Designing a binder for the bacterial transcription factor NusG

The target is NusG from bacteria, a transcription factor that associates with RNA polymerase; the sequence used here may be only one domain of it.

Target sequence: MEKSWYVVHTYSGYENKVKTNLEKRVETMGMTDKIFRILVPMEEETEVKNGQKKTAMKKVFPGYVLAEMVMTDDSWYVVRNTPGVTGFVGSTAPIKTDSAAS

The site is a greasy patch with charged edges. W5, V7, L39, F61, Y64 and L66 form its nonpolar part, with V60 and P62 beside them. On one side lie the acidic residues E43, E44 and E45, near the basic K58 and K59; on the other, a loop runs through I95, K96, T97 and D98. V89 and G90 lie in another loop, and R37 adds a positive charge.

The binder is an 84-residue minibinder that meets this site with its second and third helices.

Starting binder sequence: QSFLEEVKEDLEELIEEVEENPEENDEEIPAAFMIIYIQIMENYEEEAKELDEEEKEELRRRFRRAMRLLRRLFRRFRRRRRRR

Modelled complex:
């Protein structure tokens, strides 16, 4: 099994909590060699209000989190049982990488 | 910015294909968006390694535009799939 990107579905609004909780569970459950990056894609918006520059972070894909991981029964279980996770998109099928672009 | 225009066109085509055949497509569109996001993010990280601060600021602007495009298209996809 090789490292790939997977799409993890969450309850809307839970994306950052899932990322934080999953990062902790990776450490406590010994998954650092199986689960590597957990991303919540964000758009940084800068606005000027009342003469002040303000930055807001908007979720690009509400309800979704990306995980770079090696899929095993154990790593699957750790992700799937993280509070707020509803499942993997496409079951356990990885996102195709650019390696297929010959 | 030709990369972002190609991304936009590819995603719009994919969304249109799914709209024409709306059955088992709920997972294909999110996956395609995520593939595109990963390509953009990895390209951004690679390009940033060799840049000075002024060049990094321009790269951040391009990355922010790409994220805004993805967010706009994803919201369009979600609105069409989930009726109000």
């Amino acid at each position: 099994m090789e490292k790939s990107w997977y799409v993890v579905h969450t309850y809307s609004g839970y994306e950052n909590k899932v990322k934080t909780n999953l990062e902790k569970r990776v450490e406590t459950m010994g998954m650092t060699d199986k689960i590597f990056r957990i991303l919540v894609p964000m758009e940084e918006e800068t606005e000027v209000k009342n003469g002040q520059k303000k930055t807001a972070m908007k979720k690009v894909f509400p309800g979704y989190v990306l995980a770079e991981m090696v899929m095993t029964d154990d790593s699957w279980y750790v992700v799937r049982n993280t509070p707020g996770v509803t499942g993997f998109v496409g079951s356990t099928a990885p996102i195709k990488t650019d390696s297929a672009a010959s | 910015q030709s990369f972002l225009e190609e991304v936009k066109e590819d995603l719009e085509e994919l969304i249109e294909e799914v709209e024409e055949n709306p059955e088992e497509n709920d997972e294909e569109i999110p996956a395609a968006f995520m593939i595109i996001y990963i390509q953009i993010m990895e390209n951004y990280e690679e390009e940033a390694k060799e840049l000075d601060e002024e060049e990094k600021e321009e790269l951040r602007r391009r990355f922010r535009r790409a994220m805004r495009l993805l967010r706009r298209l994803f919201r369009r996809f979600r609105r069409r799939r989930r009726r109000r």

All structures and outcomes described here were computed by a prediction model, not measured, so whether any design really binds is unknown. Each candidate was compared with the template, the best design so far, and its changes were carried forward only if it scored higher.

The first candidate carried I35→W/E45→Q/R71→I. It scored far below the template. In the template, the binder's I35 and E45 lay on helix 2, against the target's I95 and in a salt bridge with R37; R71, on helix 3, paired with E43. The candidate had no reliable predicted pose, so its new contacts are unknown. Removing two charged partners may have contributed.

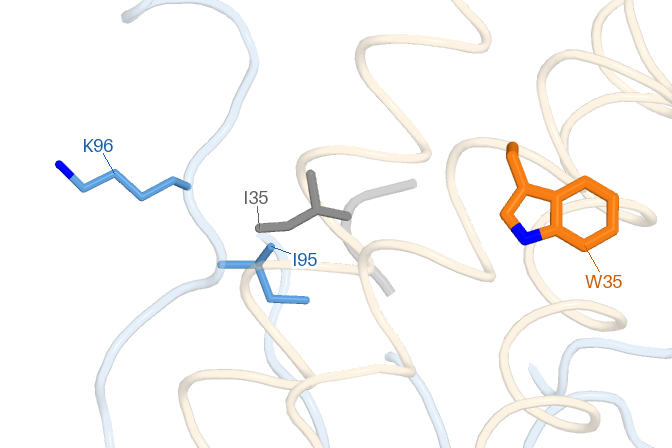
Binder change I35→W, laid onto the earlier design's pose, near target residues I95 and K96; the old side chain is gray, the new one orange and the target blue. These views use one predicted model apiece and draw its polar contacts as dashes; some don't hold up in repeat predictions, and the text doesn't count them.

Next came A31→S/F33→Y, both on helix 2. The modelled interface deteriorated greatly. A31 had only grazed the target's I95, while F33 had rested on F61. Again the model gave no dependable pose. One possible reason is that both changes added a polar hydroxyl to a largely nonpolar surface.

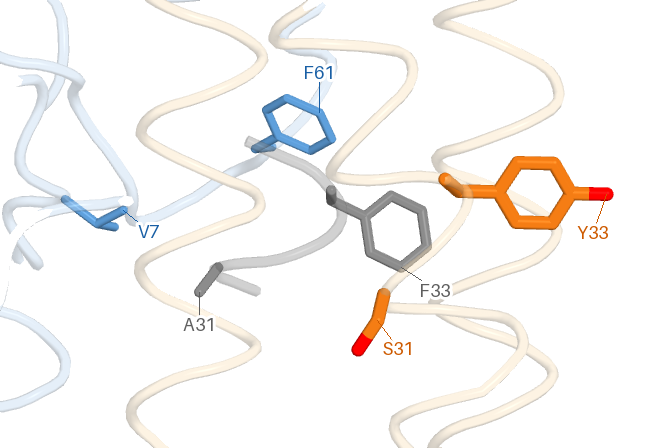
Binder changes F33→Y and A31→S, laid onto the earlier design's pose, near target residues V7 and F61.

I38→A/Q39→L/R81→K followed, and was computed to be highly unfavorable. The binder's I38 had filled a space between the target's W5, L66 and I95; alanine kept only W5. Q39 had lain against D98, and leucine lost that contact. R81, on helix 3, had no steady contact before or after. The smaller side chain at 38 probably left nonpolar surface uncovered.

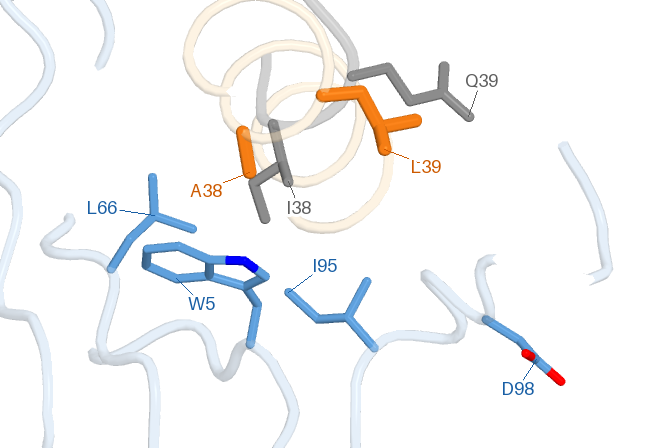
Binder changes I38→A and Q39→L near target residues W5, L66, I95 and D98.

The next candidate combined I38→F/L70→I/R78→S. It was predicted to diminish binding strongly. Phenylalanine at 38 kept isoleucine's neighbors and added T97, and isoleucine at 70 touched V60 as well as F61. But serine at 78 lost the hydrogen bond that the arginine side chain had made to the backbone of the target's P62. Elsewhere, E45 lost its salt bridge with R37, M41 its contact with W5, and R68 its packing on E43. The added nonpolar contact perhaps did not repay the lost polar ones.

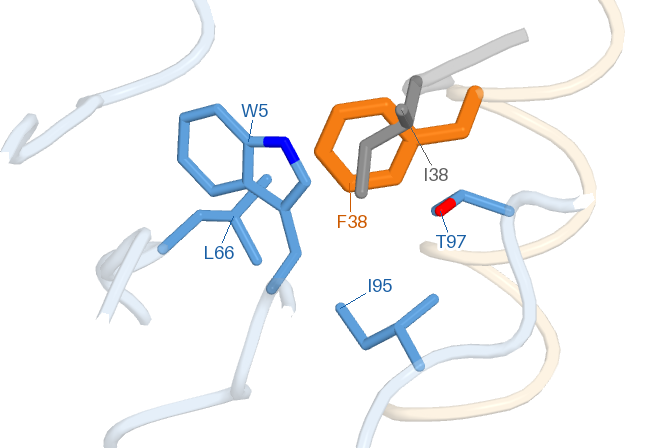
Binder change I38→F near target residues W5, L66, I95 and T97.

M34→L/R68→K was tried next and scored below the template, though not drastically. On helix 2, leucine still met the target's V7, F61 and L66 but no longer Y64. On helix 3, lysine stayed beside E43 without the salt bridge arginine had made. The lost charge pairing may have mattered, but the two changes cannot be separated.

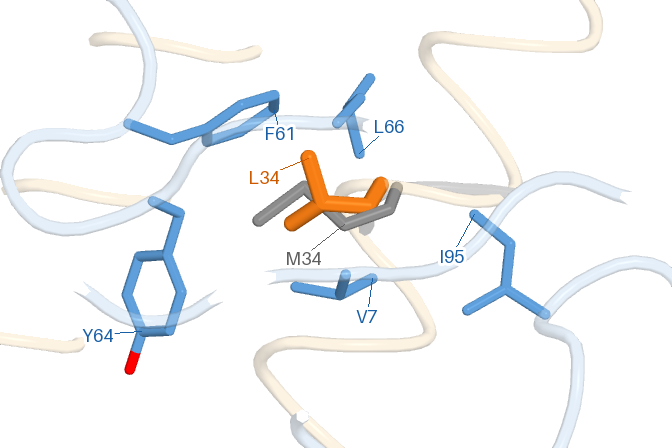
Binder change M34→L near target residues V7, F61, Y64, L66 and I95.

Then came I36→V/R78→E. The modelled interface improved, and both changes were carried into the template. I36, on helix 2, had no steady target contact, and neither did valine. At 78, glutamate gave up arginine's hydrogen bond to P62 and merely grazed that residue. These contacts do not explain the gain, which belongs to the pair.

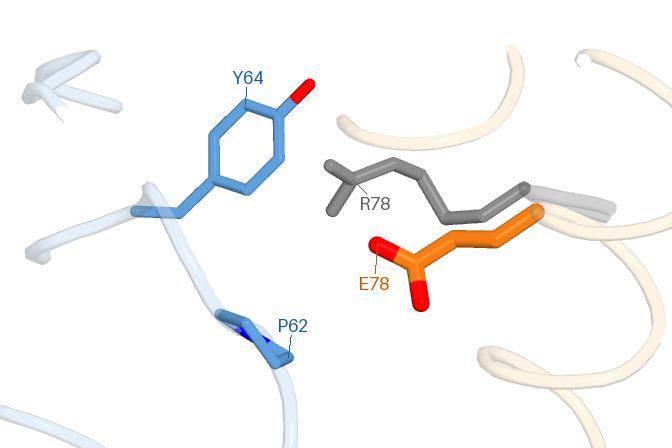
Binder change R78→E near target residues P62 and Y64.

Against this new template, E45→Y/M67→W/R68→Y scored far lower. Tyrosine at 45 lost the salt bridge with the target's R37 and only brushed it. Tryptophan at 67 stayed on E43 but left V60. At 68, the arginine's salt bridge with E43 gave way to a hydrogen bond from the binder's own backbone. Losing charged partners on both helices plausibly hurt.

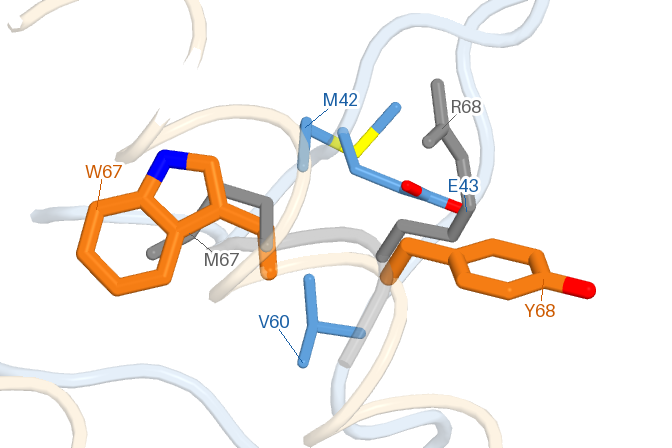
Binder changes M67→W and R68→Y near target residues M42, E43 and V60.

Two helix 3 positions changed in M67→R/L70→S, which was computed to be far less favorable than the template. Arginine at 67 still lay on the target's E43 but lost V60, and serine at 70 had little left of leucine's contact with F61. Elsewhere, Y37 moved from L66 to V60, and E27 lost its hydrogen bond to the backbone of G90. The polar replacements probably suited the nonpolar V60 and F61 poorly.

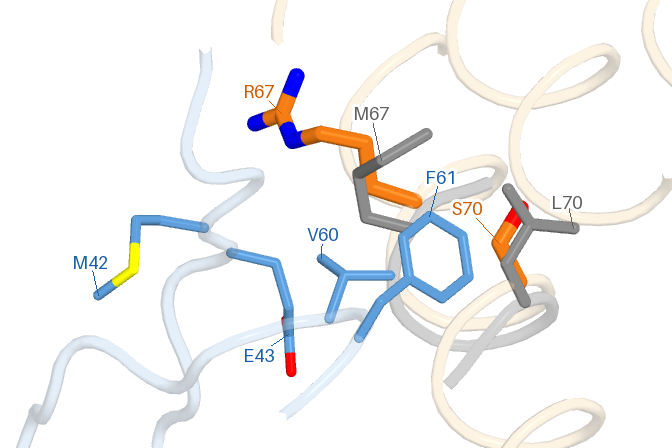
Binder changes M67→R and L70→S near target residues M42, E43, V60 and F61.

The following candidate, E42→D/F74→Y/R81→Q, scored below the template by a clear but not large margin. In the template, E42 hydrogen-bonded to the target's W5; the shorter aspartate did not. Tyrosine at 74 kept F61 but lost P62 and Y64, and glutamine at 81 lost a light touch on Y64. P30, I38 and M41 also each lost a contact, with Y64, T97 and W5 in turn. The thinner packing around position 74 may be part of the cause.

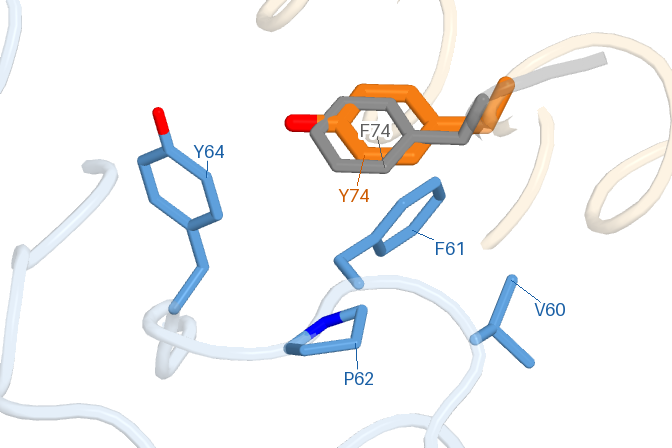
Binder change F74→Y near target residues V60, F61, P62 and Y64.

L70→I/F74→A was next, and the modelled interface deteriorated greatly. Isoleucine at 70 exchanged the target's F61 for V60, while alanine at 74 kept F61 alone. R71 gained a hydrogen bond to the backbone of K59, but M67 left V60. The likeliest reason is size: alanine is too small to replace phenylalanine's broad nonpolar surface.

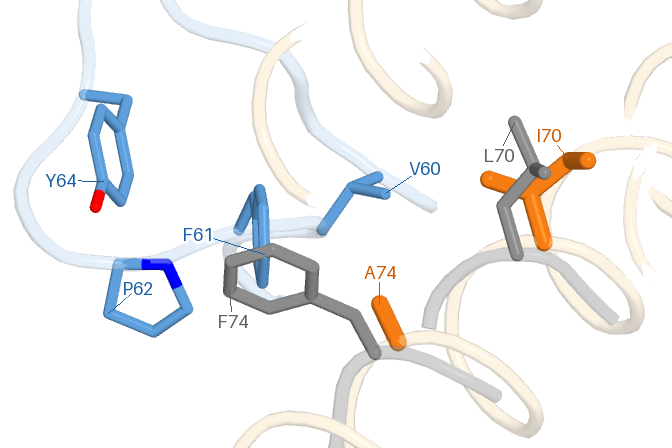
Binder changes F74→A and L70→I near target residues V60, F61, P62 and Y64.

Histidine was placed at 74 in A31→V/F74→H/E78→D, which was predicted to diminish binding strongly. It held the target's F61 and Y64 but lost P62. Valine at 31 lightly touched V7, V89 and I95, and aspartate at 78 lost glutamate's slight contact with P62. Histidine is aromatic but more polar than phenylalanine, which may suit this greasy pocket less.

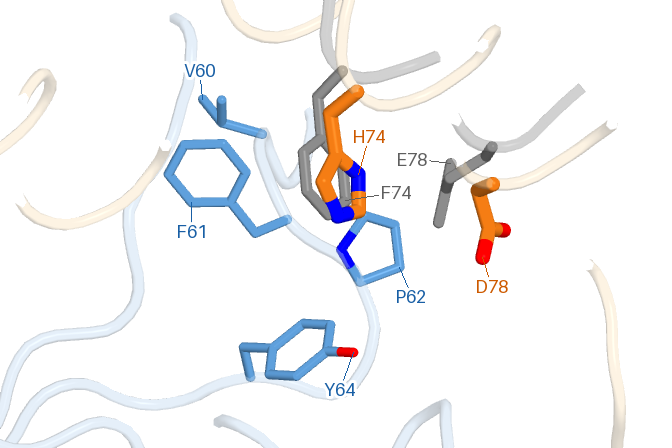
Binder changes F74→H and E78→D near target residues V60, F61, P62 and Y64.

R71→F/R81→N scored far below the template. Phenylalanine still lay against the target's E43 and V60 but could not form arginine's salt bridge with E43, and it left K58. Asparagine at 81 lost its touch on Y64. The whole binder shifted, M67 came away from E43 and V60, and E27 lost its bond to G90. Loss of the positive charge at 71 is a reasonable suspect.

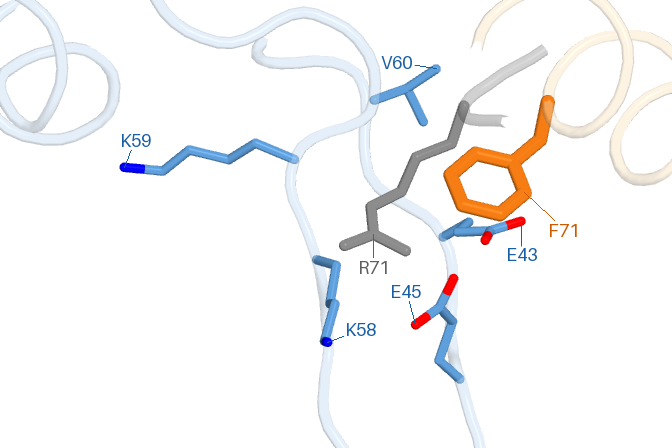
Binder change R71→F near target residues E43, E45, K58, K59 and V60.

With F33→Q/I38→L/R81→K, the modelled interface again became much worse. Glutamine at 33 stayed on the target's F61, leucine at 38 kept W5 and L66 but lost I95 and T97, and lysine at 81 grazed Y64 just as arginine had. Elsewhere, M41 left W5, E45 lost R37 and M67 left V60. Polar glutamine may be a poorer partner for F61 than phenylalanine.

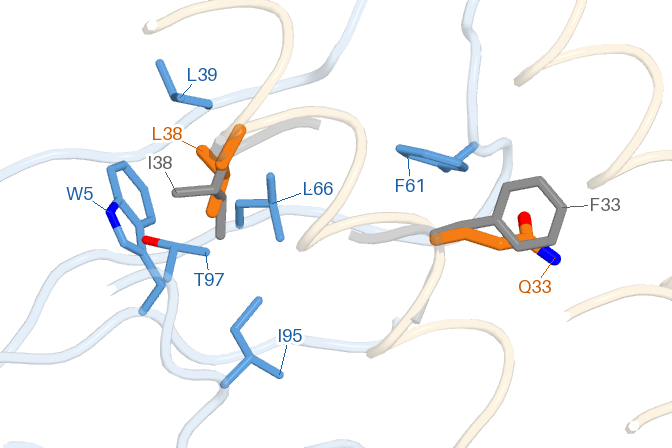
Binder changes I38→L and F33→Q near target residues W5, L39, F61, L66, I95 and T97.

Leucine returned at 38 in I38→L/M41→I/R64→N. This candidate scored about level with the template, which therefore stayed as it was. Leucine again lost the target's I95 and T97, and isoleucine at 41 exchanged W5 for a glancing touch on R37. R71 also lost its packing on E43. On helix 3, however, the asparagine side chain hydrogen-bonded to the backbone of E44, where arginine had only grazed E43 and E44. That gain may have offset the lost packing.

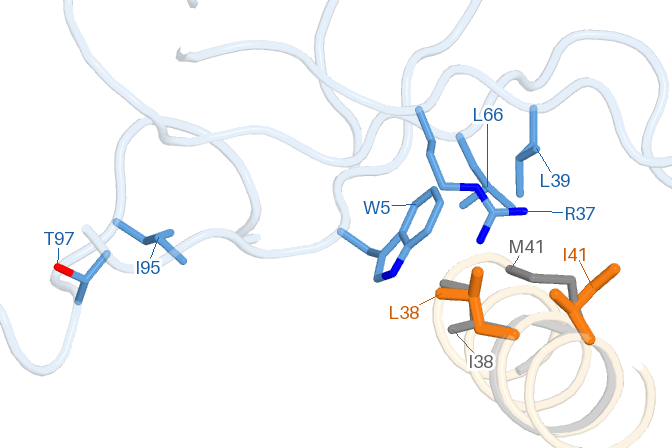
Binder changes I38→L and M41→I near target residues W5, R37, L39, L66, I95 and T97.

I38→T/R71→K was computed to be less favorable than the template. Threonine, smaller and more polar than isoleucine, kept the target's W5 but lost L66, I95 and T97. Lysine at 71 preserved the salt bridge with E43 and the contact with V60, but not the packing on K58. The shrunken nonpolar contact at 38 is a likely contributor.

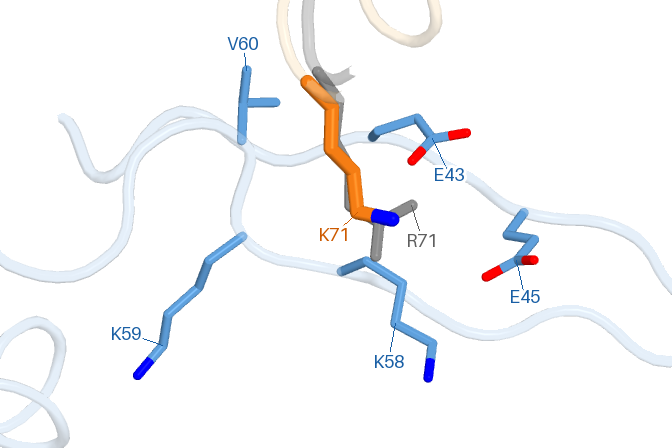
Binder change R71→K near target residues E43, E45, K58, K59 and V60.

Three helix 2 changes came together in E27→S/P30→I/I35→K. The candidate was predicted to boost binding, and it became the template. Serine gave up glutamate's hydrogen bond to G90 and only grazed the target's V89 and G90. Isoleucine at 30 kept Y64 and added V89. Lysine at 35 stayed on I95 and K96, reached T97 and formed a salt bridge with D98. That new charge pairing may have helped, though no candidate isolated it.

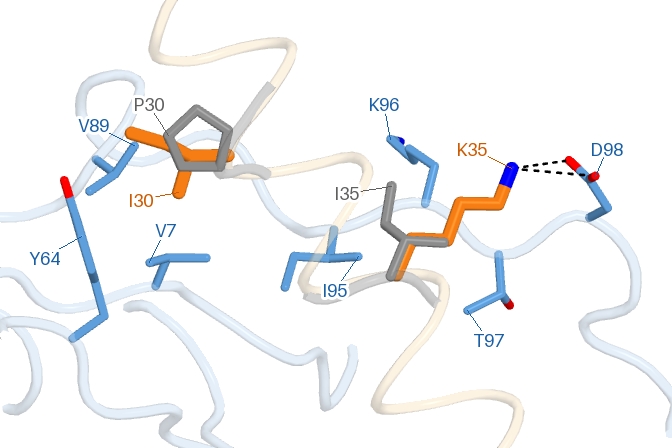
Binder changes I35→K and P30→I near target residues V7, Y64, V89, I95, K96, T97 and D98.

E45→L/R71→Y/F74→M was then tried on this template, and scored far below it. E45 had paired with the target's R37, R71 with E43, and F74 had covered F61, P62 and Y64. No trustworthy pose emerged, so the replacements' contacts cannot be read. The loss of two charged side chains may have weighed against it.

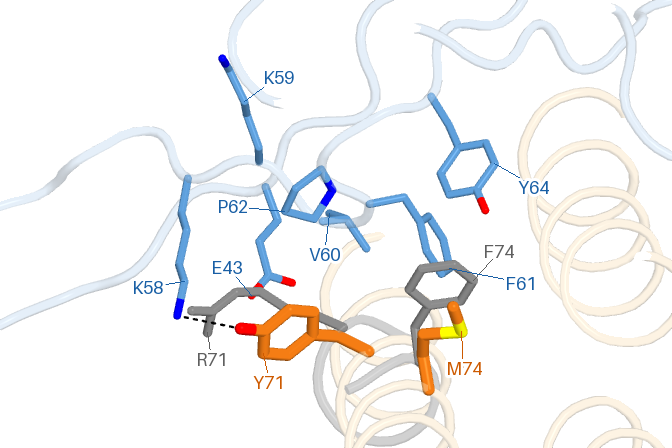
Binder changes R71→Y and F74→M near target residues E43, K58, K59, V60, F61, P62 and Y64.

The best design overall was therefore the starting binder with I36→V/R78→E and E27→S/P30→I/I35→K. It scored far above the start.

Final binder sequence: QSFLEEVKEDLEELIEEVEENPEENDSEIIAAFMKVYIQIMENYEEEAKELDEEEKEELRRRFRRAMRLLRRLFRRFERRRRRR

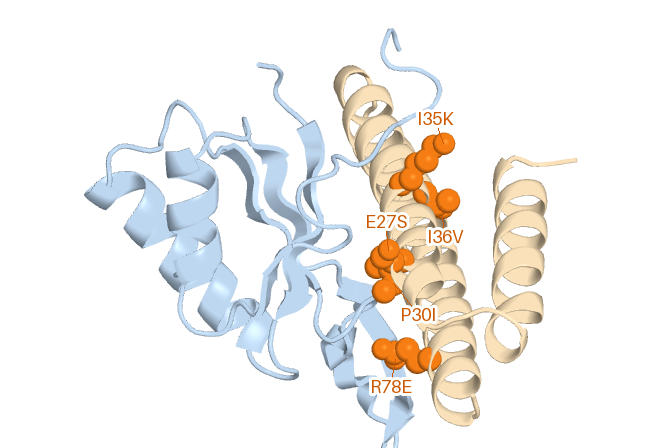
The whole final complex, with the target in pale blue, the binder in pale orange and the side chains that differ from the start as orange spheres.

What this target wants, according to the predictions, is a nonpolar core with charges placed around it. On the binder's helix 2, F33, M34 and I38 cover the target's F61, L66, W5 and their neighbors. Position 38 favors a nonpolar side chain of isoleucine's size: alanine and threonine lost contacts, while leucine appeared in one candidate that held level and one that fell far. On helix 3, F74 is best left as phenylalanine, since tyrosine, alanine, histidine and methionine all came in weaker candidates; M67 and L70 also favor staying as they are.

Around that core, the predictions favor a negative charge at 45 facing R37, and arginines at 68 and 71 facing E43. Lysine at 71 kept the salt bridge, yet its candidate still scored lower. Lysine at 35, facing D98, and isoleucine at 30, near Y64 and V89, look promising, but they were tested only together. Position 78 does not seem to need its original arginine, although the reason is unclear. What to avoid is polar or undersized side chains against F61 and its neighbors, and the loss of charges that face an opposite charge. Because most changes were made in combination, these are leanings rather than proven rules for single positions.